# Mutating a minibinder against a pyridoxamine 5'-phosphate oxidase family protein

The binder covers a patch of helices, strands and loops on a pyridoxamine 5'-phosphate oxidase family protein from Actinophytocola sp. This surface mixes aromatic and aliphatic side chains with polar and charged ones. Nothing here was measured: all structures and outcomes are predictions.

Target sequence: MTSDEVAAFLAEGKTANLATIGPNGRPHLTALWYVPNGEVIETWTFAKSQKAANLQRLPQATILVETGDSYEKLRGVSMECDVELVTDVERITAIGQQLMHRYNDNPEIATSASQFVRLQAPKRVGLICRPTKIVSWDHSKLAGTY

Starting binder, 73 residues: SLEARIRSMIRNLDQVAGLPPELKRRLEAALGSNPSSRELLDIMSFIRNLYIFATEQFNQSEEDGGFDDDDDQ

Co-folded model of the target and the binder:
Amino acid sequence: MTSDEVAAFLAEGKTANLATIGPNGRPHLTALWYVPNGEVIETWTFAKSQKAANLQRLPQATILVETGDSYEKLRGVSMECDVELVTDVERITAIGQQLMHRYNDNPEIATSASQFVRLQAPKRVGLICRPTKIVSWDHSKLAGTY
Amino acid sequence: SLEARIRSMIRNLDQVAGLPPELKRRLEAALGSNPSSRELLDIMSFIRNLYIFATEQFNQSEEDGGFDDDDDQ
């Protein structure tokens, strides 16, 4: 994929898999919802989580976003990232609001959802994942060669 | 039933700290308005996504599943 195609793929994606380096070098792998900003991945997590502790010690992660239920439909992006931990509550709130809009956008409850995000933000840390290396694949381009 | 499962999911929202009280009332009112099967599925999807957002848990172990503090310690 080109850089524009990677950004478009991340914009349509639903779940990121985040790998961080745990104690004793064992990988820690969890699913997260995310907000793409071009090729940058923004998200939040509980400040007391294992992934937050891992990133405080070593702020490096690998992120995988993929889709497809058959060989010809496989698409994915794997990103080695440097991670910025965000502790400013207004920046964390902004990430949480974008997450809410992306995954649970209901205009009838938008005010209540915004209040909920504000109440959650103090318990969270923001993660800004800036890619240093990107590998991608799109098997639908292979079908075009028949 | 689908309605019974949604009522169980709404009761489990009481375990999520910081939820606005009006949110639960709106969900209960939507169930009481004789919703279509499509509307029931939309309500269930919304509640499930709200759980994932609030807890960072992408799976539930039981029908009335409790929330473990997920991978967060």

The binder's first two helices and their connecting loop lie against target residues including Ile109 and Phe116. Its third helix and the following loop reach target Trp33, Asn104 and Arg124. Mutations always refer to the binder. Each variant is built on and compared with the current lead, initially the starting design.

## 1. R26Y+N49V+E56Y

This variant is predicted to destabilize the complex. In the lead, binder Arg26 and Asn49 hydrogen-bond to the backbone of target Glu108 and Tyr103, respectively, while binder Glu56 forms salt bridges with target Lys51 and Arg124. The replacements remove charge or hydrogen-bonding groups, but the new pose is too uncertain to show which loss matters.

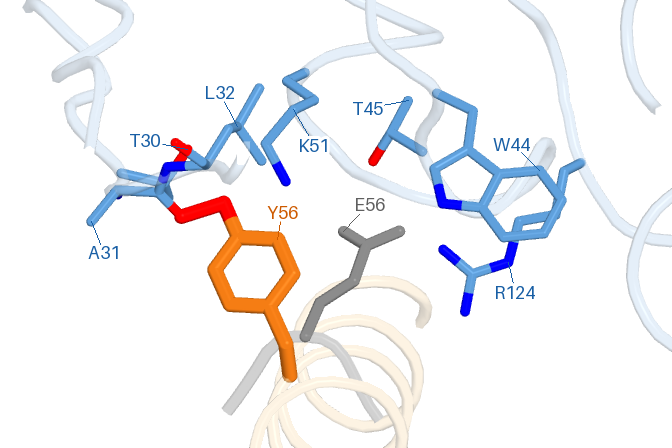
E56Y near target Thr45, Lys51 and Arg124, with the old side chain gray, the new one orange and target residues blue. These views use one predicted model apiece and draw its polar contacts as dashes; a bond that most other predictions lack is treated as absent in the text.

## 2. E22Y+F46H+A54G

Together these mutations are predicted to destabilize the complex, and no reliable pose emerges. Binder Glu22 originally rests on target Ser112, binder Phe46 on target Asn104, Asn106 and Ile109, and binder Ala54 on target Phe116. Glycine could loosen the third helix, though its effect is not isolated.

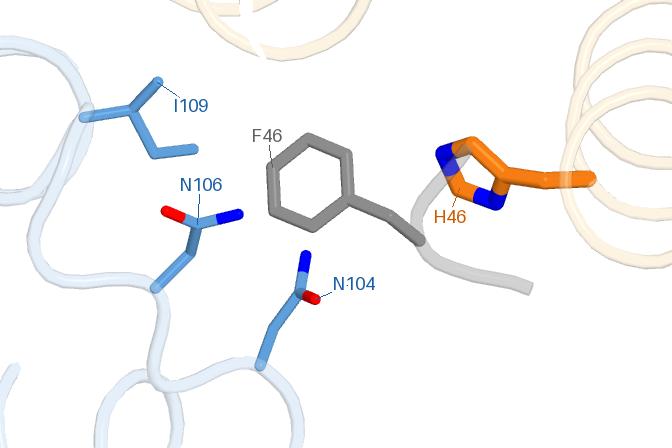
F46H overlaid on the lead's pose, near target Asn104, Asn106 and Ile109.

## 3. E22T+A54S+F58N

Destabilization is predicted for this combination. The lead's Phe58 lies against target Ala31, Leu32 and Trp33, a nonpolar surface that asparagine would probably cover poorly. Binder positions 22 and 54 also change, and the variant's placement is unclear, so the cause stays open.

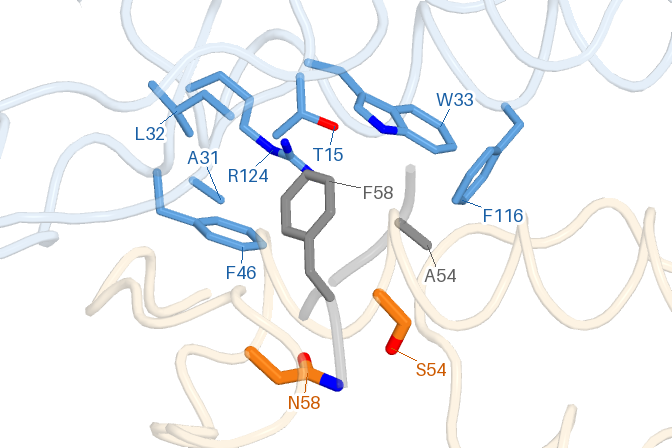
F58N+A54S overlaid on the lead's pose, near target Ala31, Leu32, Trp33, Phe116 and Arg124.

## 4. P20I

P20I alone is predicted to destabilize the complex, leaving its geometry uncertain. Binder Pro20 sits between the first two helices and touches target Phe116. Isoleucine is also nonpolar, which suggests that proline's ring shape or backbone restraint is what counts.

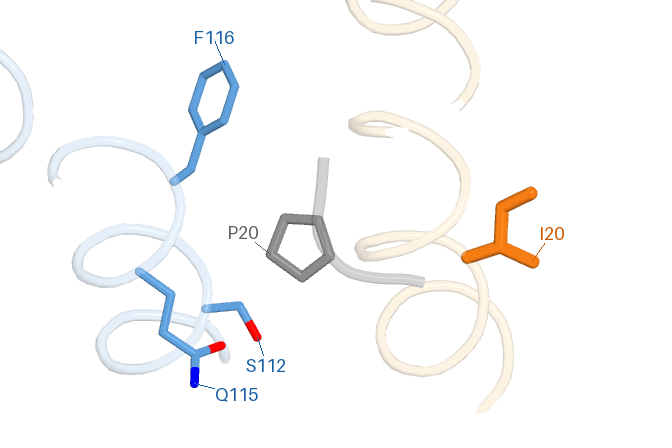
P20I overlaid on the lead's pose, near target Ser112, Gln115 and Phe116.

## 5. L50H

Histidine here is predicted to destabilize the complex. Binder Leu50, in the third helix, only grazes target Met100, Asn104 and Phe116. A polar ring may suit this largely hydrophobic neighborhood poorly, although there is no dependable pose to confirm it.

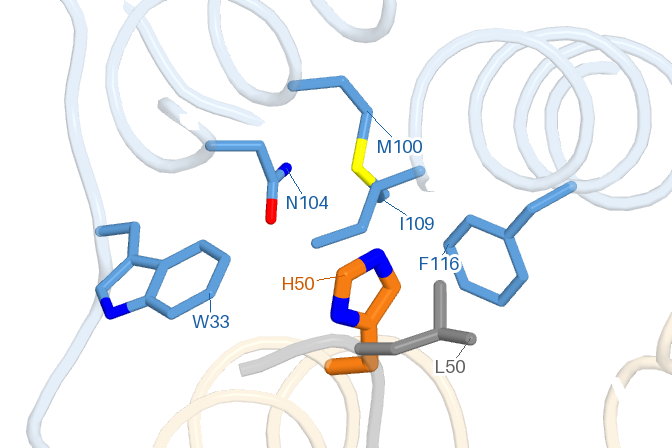
L50H near target Met100, Asn104 and Phe116.

## 6. E56G

The prediction for E56G is a destabilized complex with no well-defined arrangement. Besides its salt bridges, binder Glu56 hydrogen-bonds to target Thr45 and the backbone of target Phe46. Glycine has no side chain to make these interactions, which probably explains the loss.

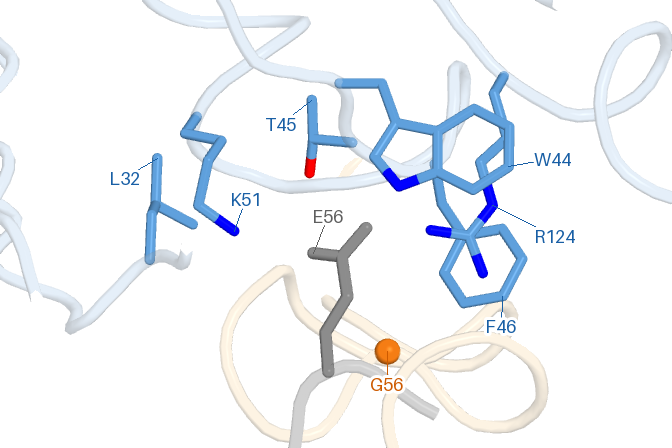
E56G near target Thr45, Phe46, Lys51 and Arg124.

## 7. A17L+L19I+E56D

This set is predicted to destabilize the complex, and the binder cannot be placed reliably. In the lead, Ala17 makes a backbone hydrogen bond with target Gln120, and Leu19 touches target Phe116. Aspartate keeps the charge of binder Glu56 but may fall short of its partners; the other mutations could equally be responsible.

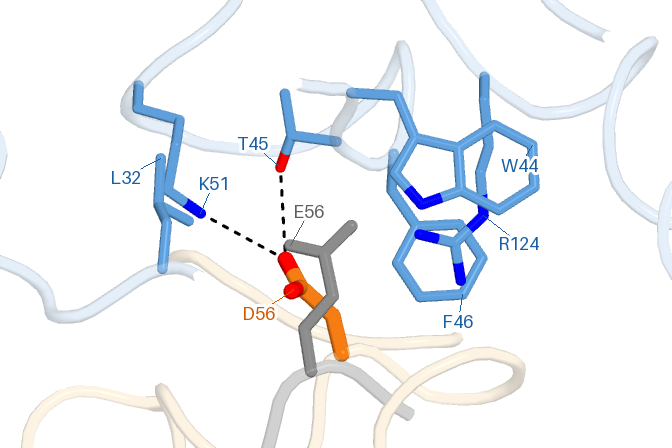
E56D near target Thr45, Phe46, Lys51 and Arg124.

## 8. L23I+R26H+F53N

A destabilized complex is predicted, with an unresolved pose. Binder Leu23 and Arg26 originally contact target Ile109, while binder Phe53 nestles among target Trp33, Trp44, Leu99, Met100, Phe116 and Val117. Putting a small amide in that hydrophobic pocket is a plausible cause, though it is not tested alone.

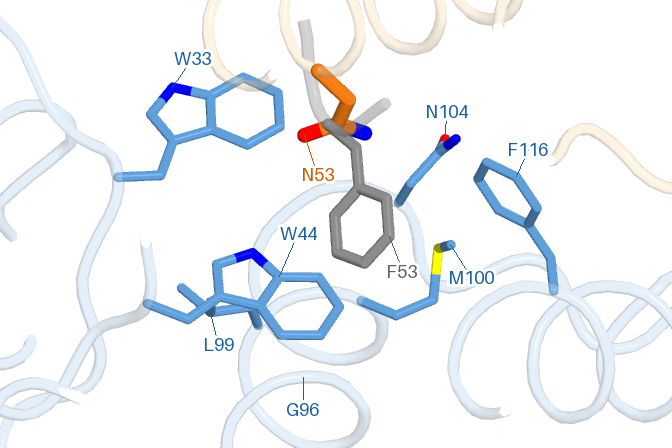
F53N overlaid on the lead's pose, near target Trp33, Trp44, Leu99, Met100 and Phe116.

## 9. N49G

Glycine at this position is predicted to destabilize the complex and gives no trustworthy pose. Binder Asn49 lies against target Trp33 and Asn104 and hydrogen-bonds to the backbone of target Tyr103. Glycine gives up that side chain and may also weaken the helix.

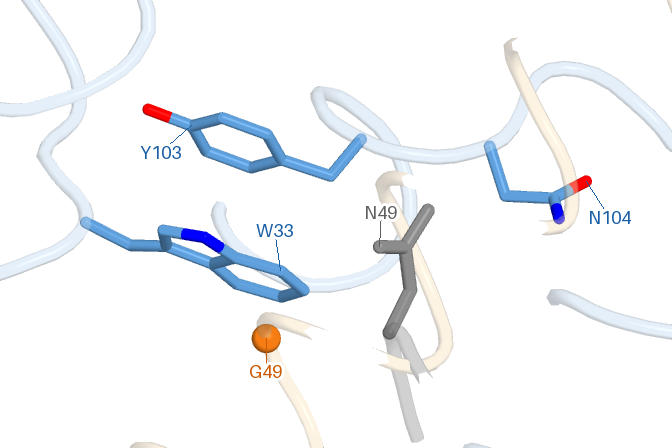
N49G near target Trp33, Tyr103 and Asn104.

## 10. N49L

N49L is predicted to destabilize the complex, with the new contacts uncertain. Leucine favors helices, so helix weakening cannot account for both this result and glycine's. Its nonpolar bulk may fit badly beside target Tyr103 and Asn104.

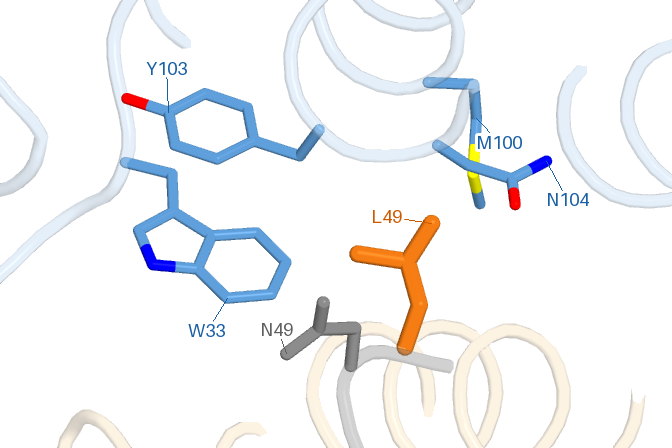
N49L near target Trp33, Met100, Tyr103 and Asn104.

## 11. F53W+D72F+Q73E

These mutations are predicted to destabilize the complex. In the lead's tail, Asp72 just brushes target Phe46 and Gln73 has no lasting contact. Tryptophan may be too large for the pocket around binder Phe53, but the variant has no clear pose and the tail changes cannot be excluded.

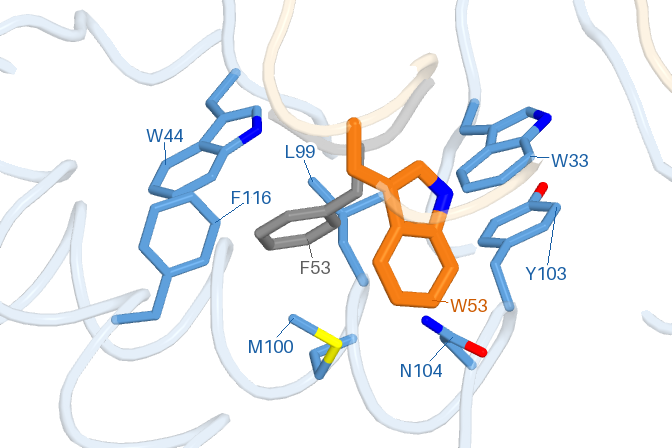
F53W overlaid on the lead's pose, near target Trp33, Trp44, Met100 and Phe116.

## 12. L23I+I52T+F58H

Here the mutations are predicted to destabilize the complex, leaving the binding mode in doubt. Binder Ile52 and Phe58 both touch target Trp33, and their more polar replacements may cover its ring less well. L23I also reshapes a contact with target Ile109.

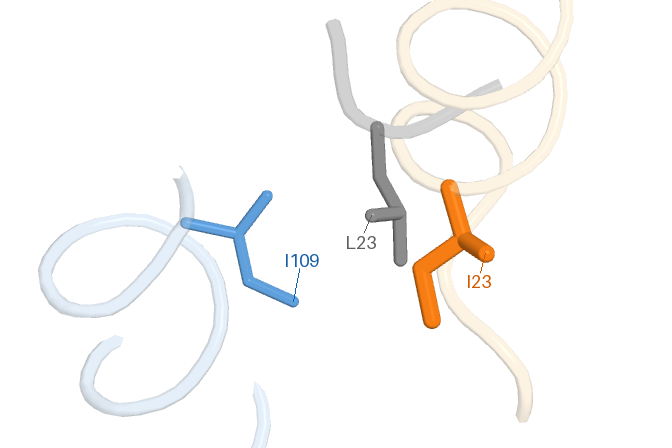
L23I overlaid on the lead's pose, near target Ile109.

## 13. Q15A+I43L+D70E

This variant is predicted to stabilize the complex strongly and becomes the current lead. None of these positions, in the first helix, third helix and tail, holds a steady target contact before or after. Elsewhere, binder Ala17 and Leu23 gain packing on target Phe116, and binder Leu50 on target Met100. Binder Val16 leaves target Phe116, and binder Leu23 leaves target Ile109.

The effect may be indirect: alanine and leucine both favor helices and could adjust the binder's fold. No single mutation can be credited.

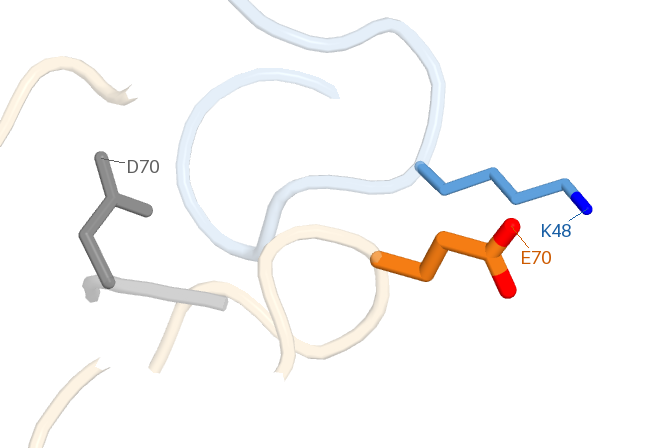
D70E near target Lys48, with the old binder overlaid on the new pose.

## 14. L13A+A17D+A54M

The combination is predicted to destabilize the complex severely. Binder Asp17 trades alanine's packing on target Phe116 for a hydrogen bond to target Gln120 and a salt bridge with target Lys123. Binder Ala13 loses leucine's faint touch on target Phe116, while binder Met54 keeps alanine's contacts. Binder Leu50 also parts from target Met100. The new polar bonds apparently do not compensate for the disturbed packing.

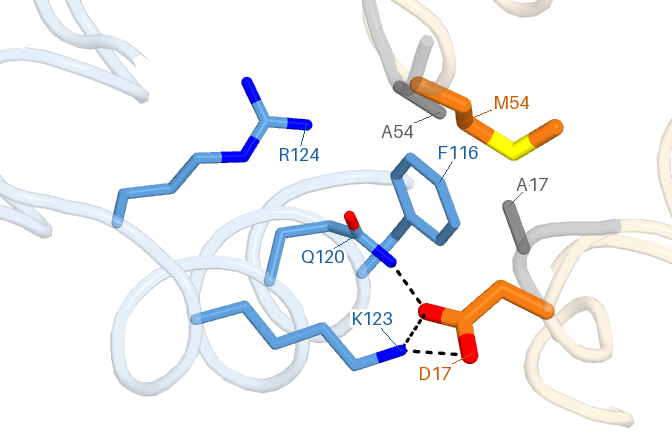
A54M+A17D near target Phe116, Gln120, Lys123 and Arg124.

## 15. F46S

F46S is predicted to stabilize the complex and is carried forward in the new lead. Binder position 46 gives up packing on target Asn104, Asn106 and Ile109, but keeps its backbone hydrogen bond with target Asn104 and adds a side-chain one. A small hydroxyl seems to suit this polar loop.

The second helix also resettles: binder Leu23 gains target Ala113, Leu27 gains target Ile109, and Arg26 moves from target Ile109 to Ser112. Binder Asn49 stops packing on target Asn104.

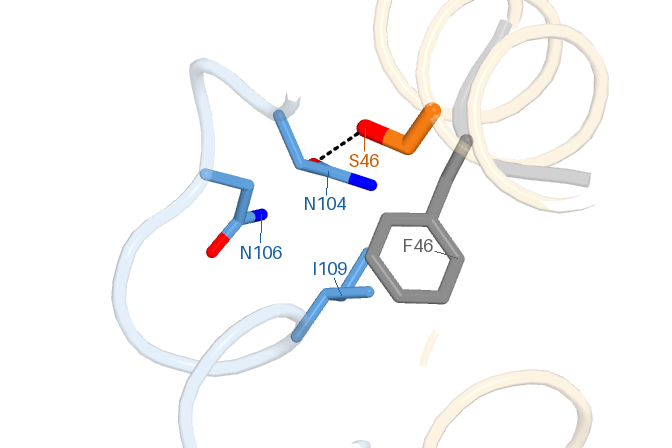
F46S near target Asn104, Asn106 and Ile109.

## 16. T55D

A large destabilization of the complex is predicted for T55D. Binder Thr55 makes only glancing contact with target Phe46 and Arg124, and aspartate makes no steady contact. The pose shifts, and binder Glu56 loses its packing on target Thr45 and its hydrogen bonds to target Thr45 and Phe46. An adjacent negative charge may push the glutamate out of place.

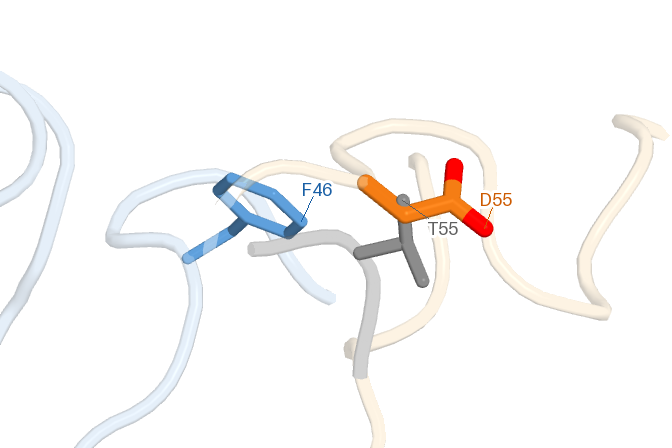
T55D near target Phe46.

## 17. F53I+T55D+Q73Y

This variant is predicted to destabilize the complex greatly, with no credible pose. Isoleucine may underfill the pocket where binder Phe53 meets target Trp44, Met100 and Phe116, while binder Gln73 only skims target Gln50. Since T55D is damaging alone, little can be concluded about either companion mutation.

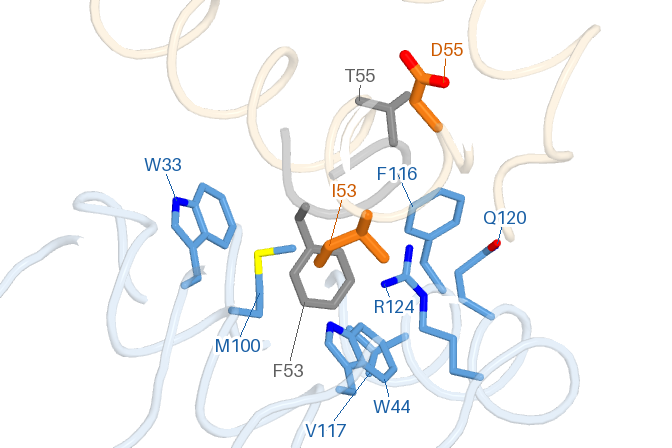
F53I+T55D near target Trp44, Met100, Phe116 and Arg124.

## 18. N49A

N49A is predicted to leave the complex about as stable as before, and the lead keeps Asn49. Alanine loses the packing on target Trp33 and the hydrogen bond to target Tyr103, but packs against target Asn104. That bond therefore looks dispensable here. Alanine may avoid both glycine's flexibility and leucine's bulk, although those were tried on an earlier lead.

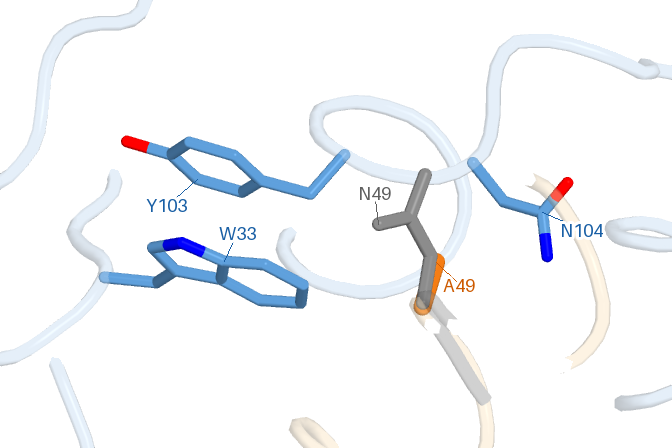
N49A near target Trp33, Tyr103 and Asn104.

## 19. K24R+S45K+I47V

These mutations are predicted to stabilize the complex, and the variant becomes the lead. Binder Lys45 forms a salt bridge with target Asp105, where serine had no steady contact. Binder positions 24 and 47 have no lasting target contact before or after. Elsewhere, binder Glu22, Arg26 and Asp72 gain packing on target Ser112, Ile109 and Phe46, respectively. The salt bridge is an appealing explanation, but it is not isolated.

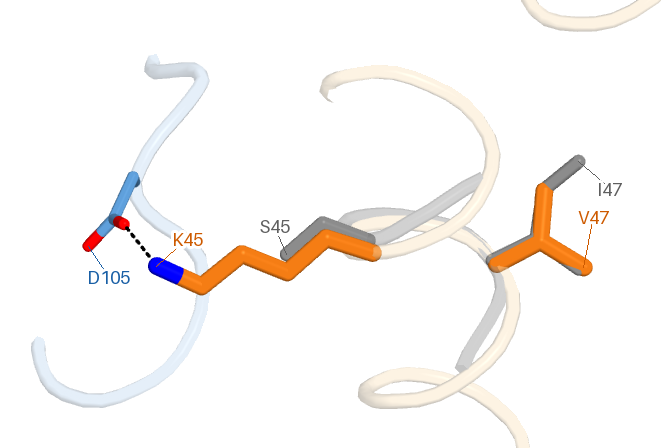
S45K+I47V near target Asp105.

## What the predictions favor

The best design is variant 19, which carries Q15A+K24R+I43L+S45K+F46S+I47V+D70E. It is predicted to form a far more stable complex than the starting design, with a confidently modelled interface.

Final binder: SLEARIRSMIRNLDAVAGLPPELRRRLEAALGSNPSSRELLDLMKSVRNLYIFATEQFNQSEEDGGFDDEDDQ

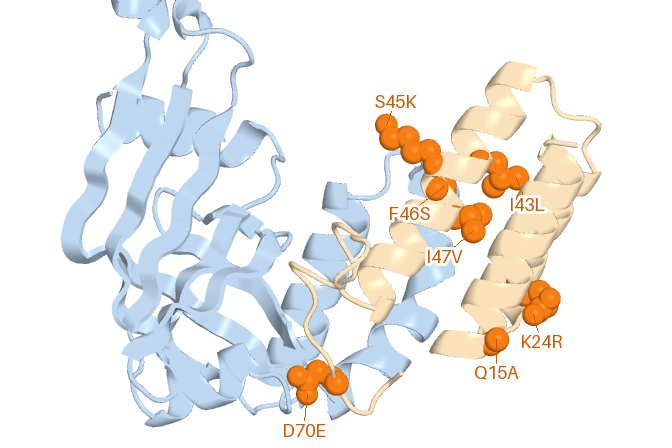
The final complex, with the target pale blue, the binder pale orange and side chains that differ from the start as orange spheres.

The predictions favor a hydrophobic center. Binder Phe53 occupies the pocket lined by target Trp44, Leu99, Met100, Phe116 and Val117. Nonpolar binder residues Ala17, Leu19, Pro20, Leu23, Leu50 and Ala54 surround target Phe116, while binder Ile52 and Phe58 cover target Trp33. Of these, only Pro20 and Leu50 are tested alone, and both are preferred to their replacements.

Around that center, the predictions favor matched polar groups: glutamate at binder position 56 for target Thr45, Lys51 and Arg124, and serine at 46 for target Asn104. Lysine at 45 facing target Asp105 and arginine at 26 facing target Glu108 fit the pattern, with less direct support. Binder position 49 accepts asparagine or alanine.

The predictions argue against aspartate at binder position 55, glycine at 49 or 56, leucine at 49, histidine at 50 and isoleucine at 20. More tentatively, they discourage replacing Phe53 or trading packing on target Phe116 for new polar bonds.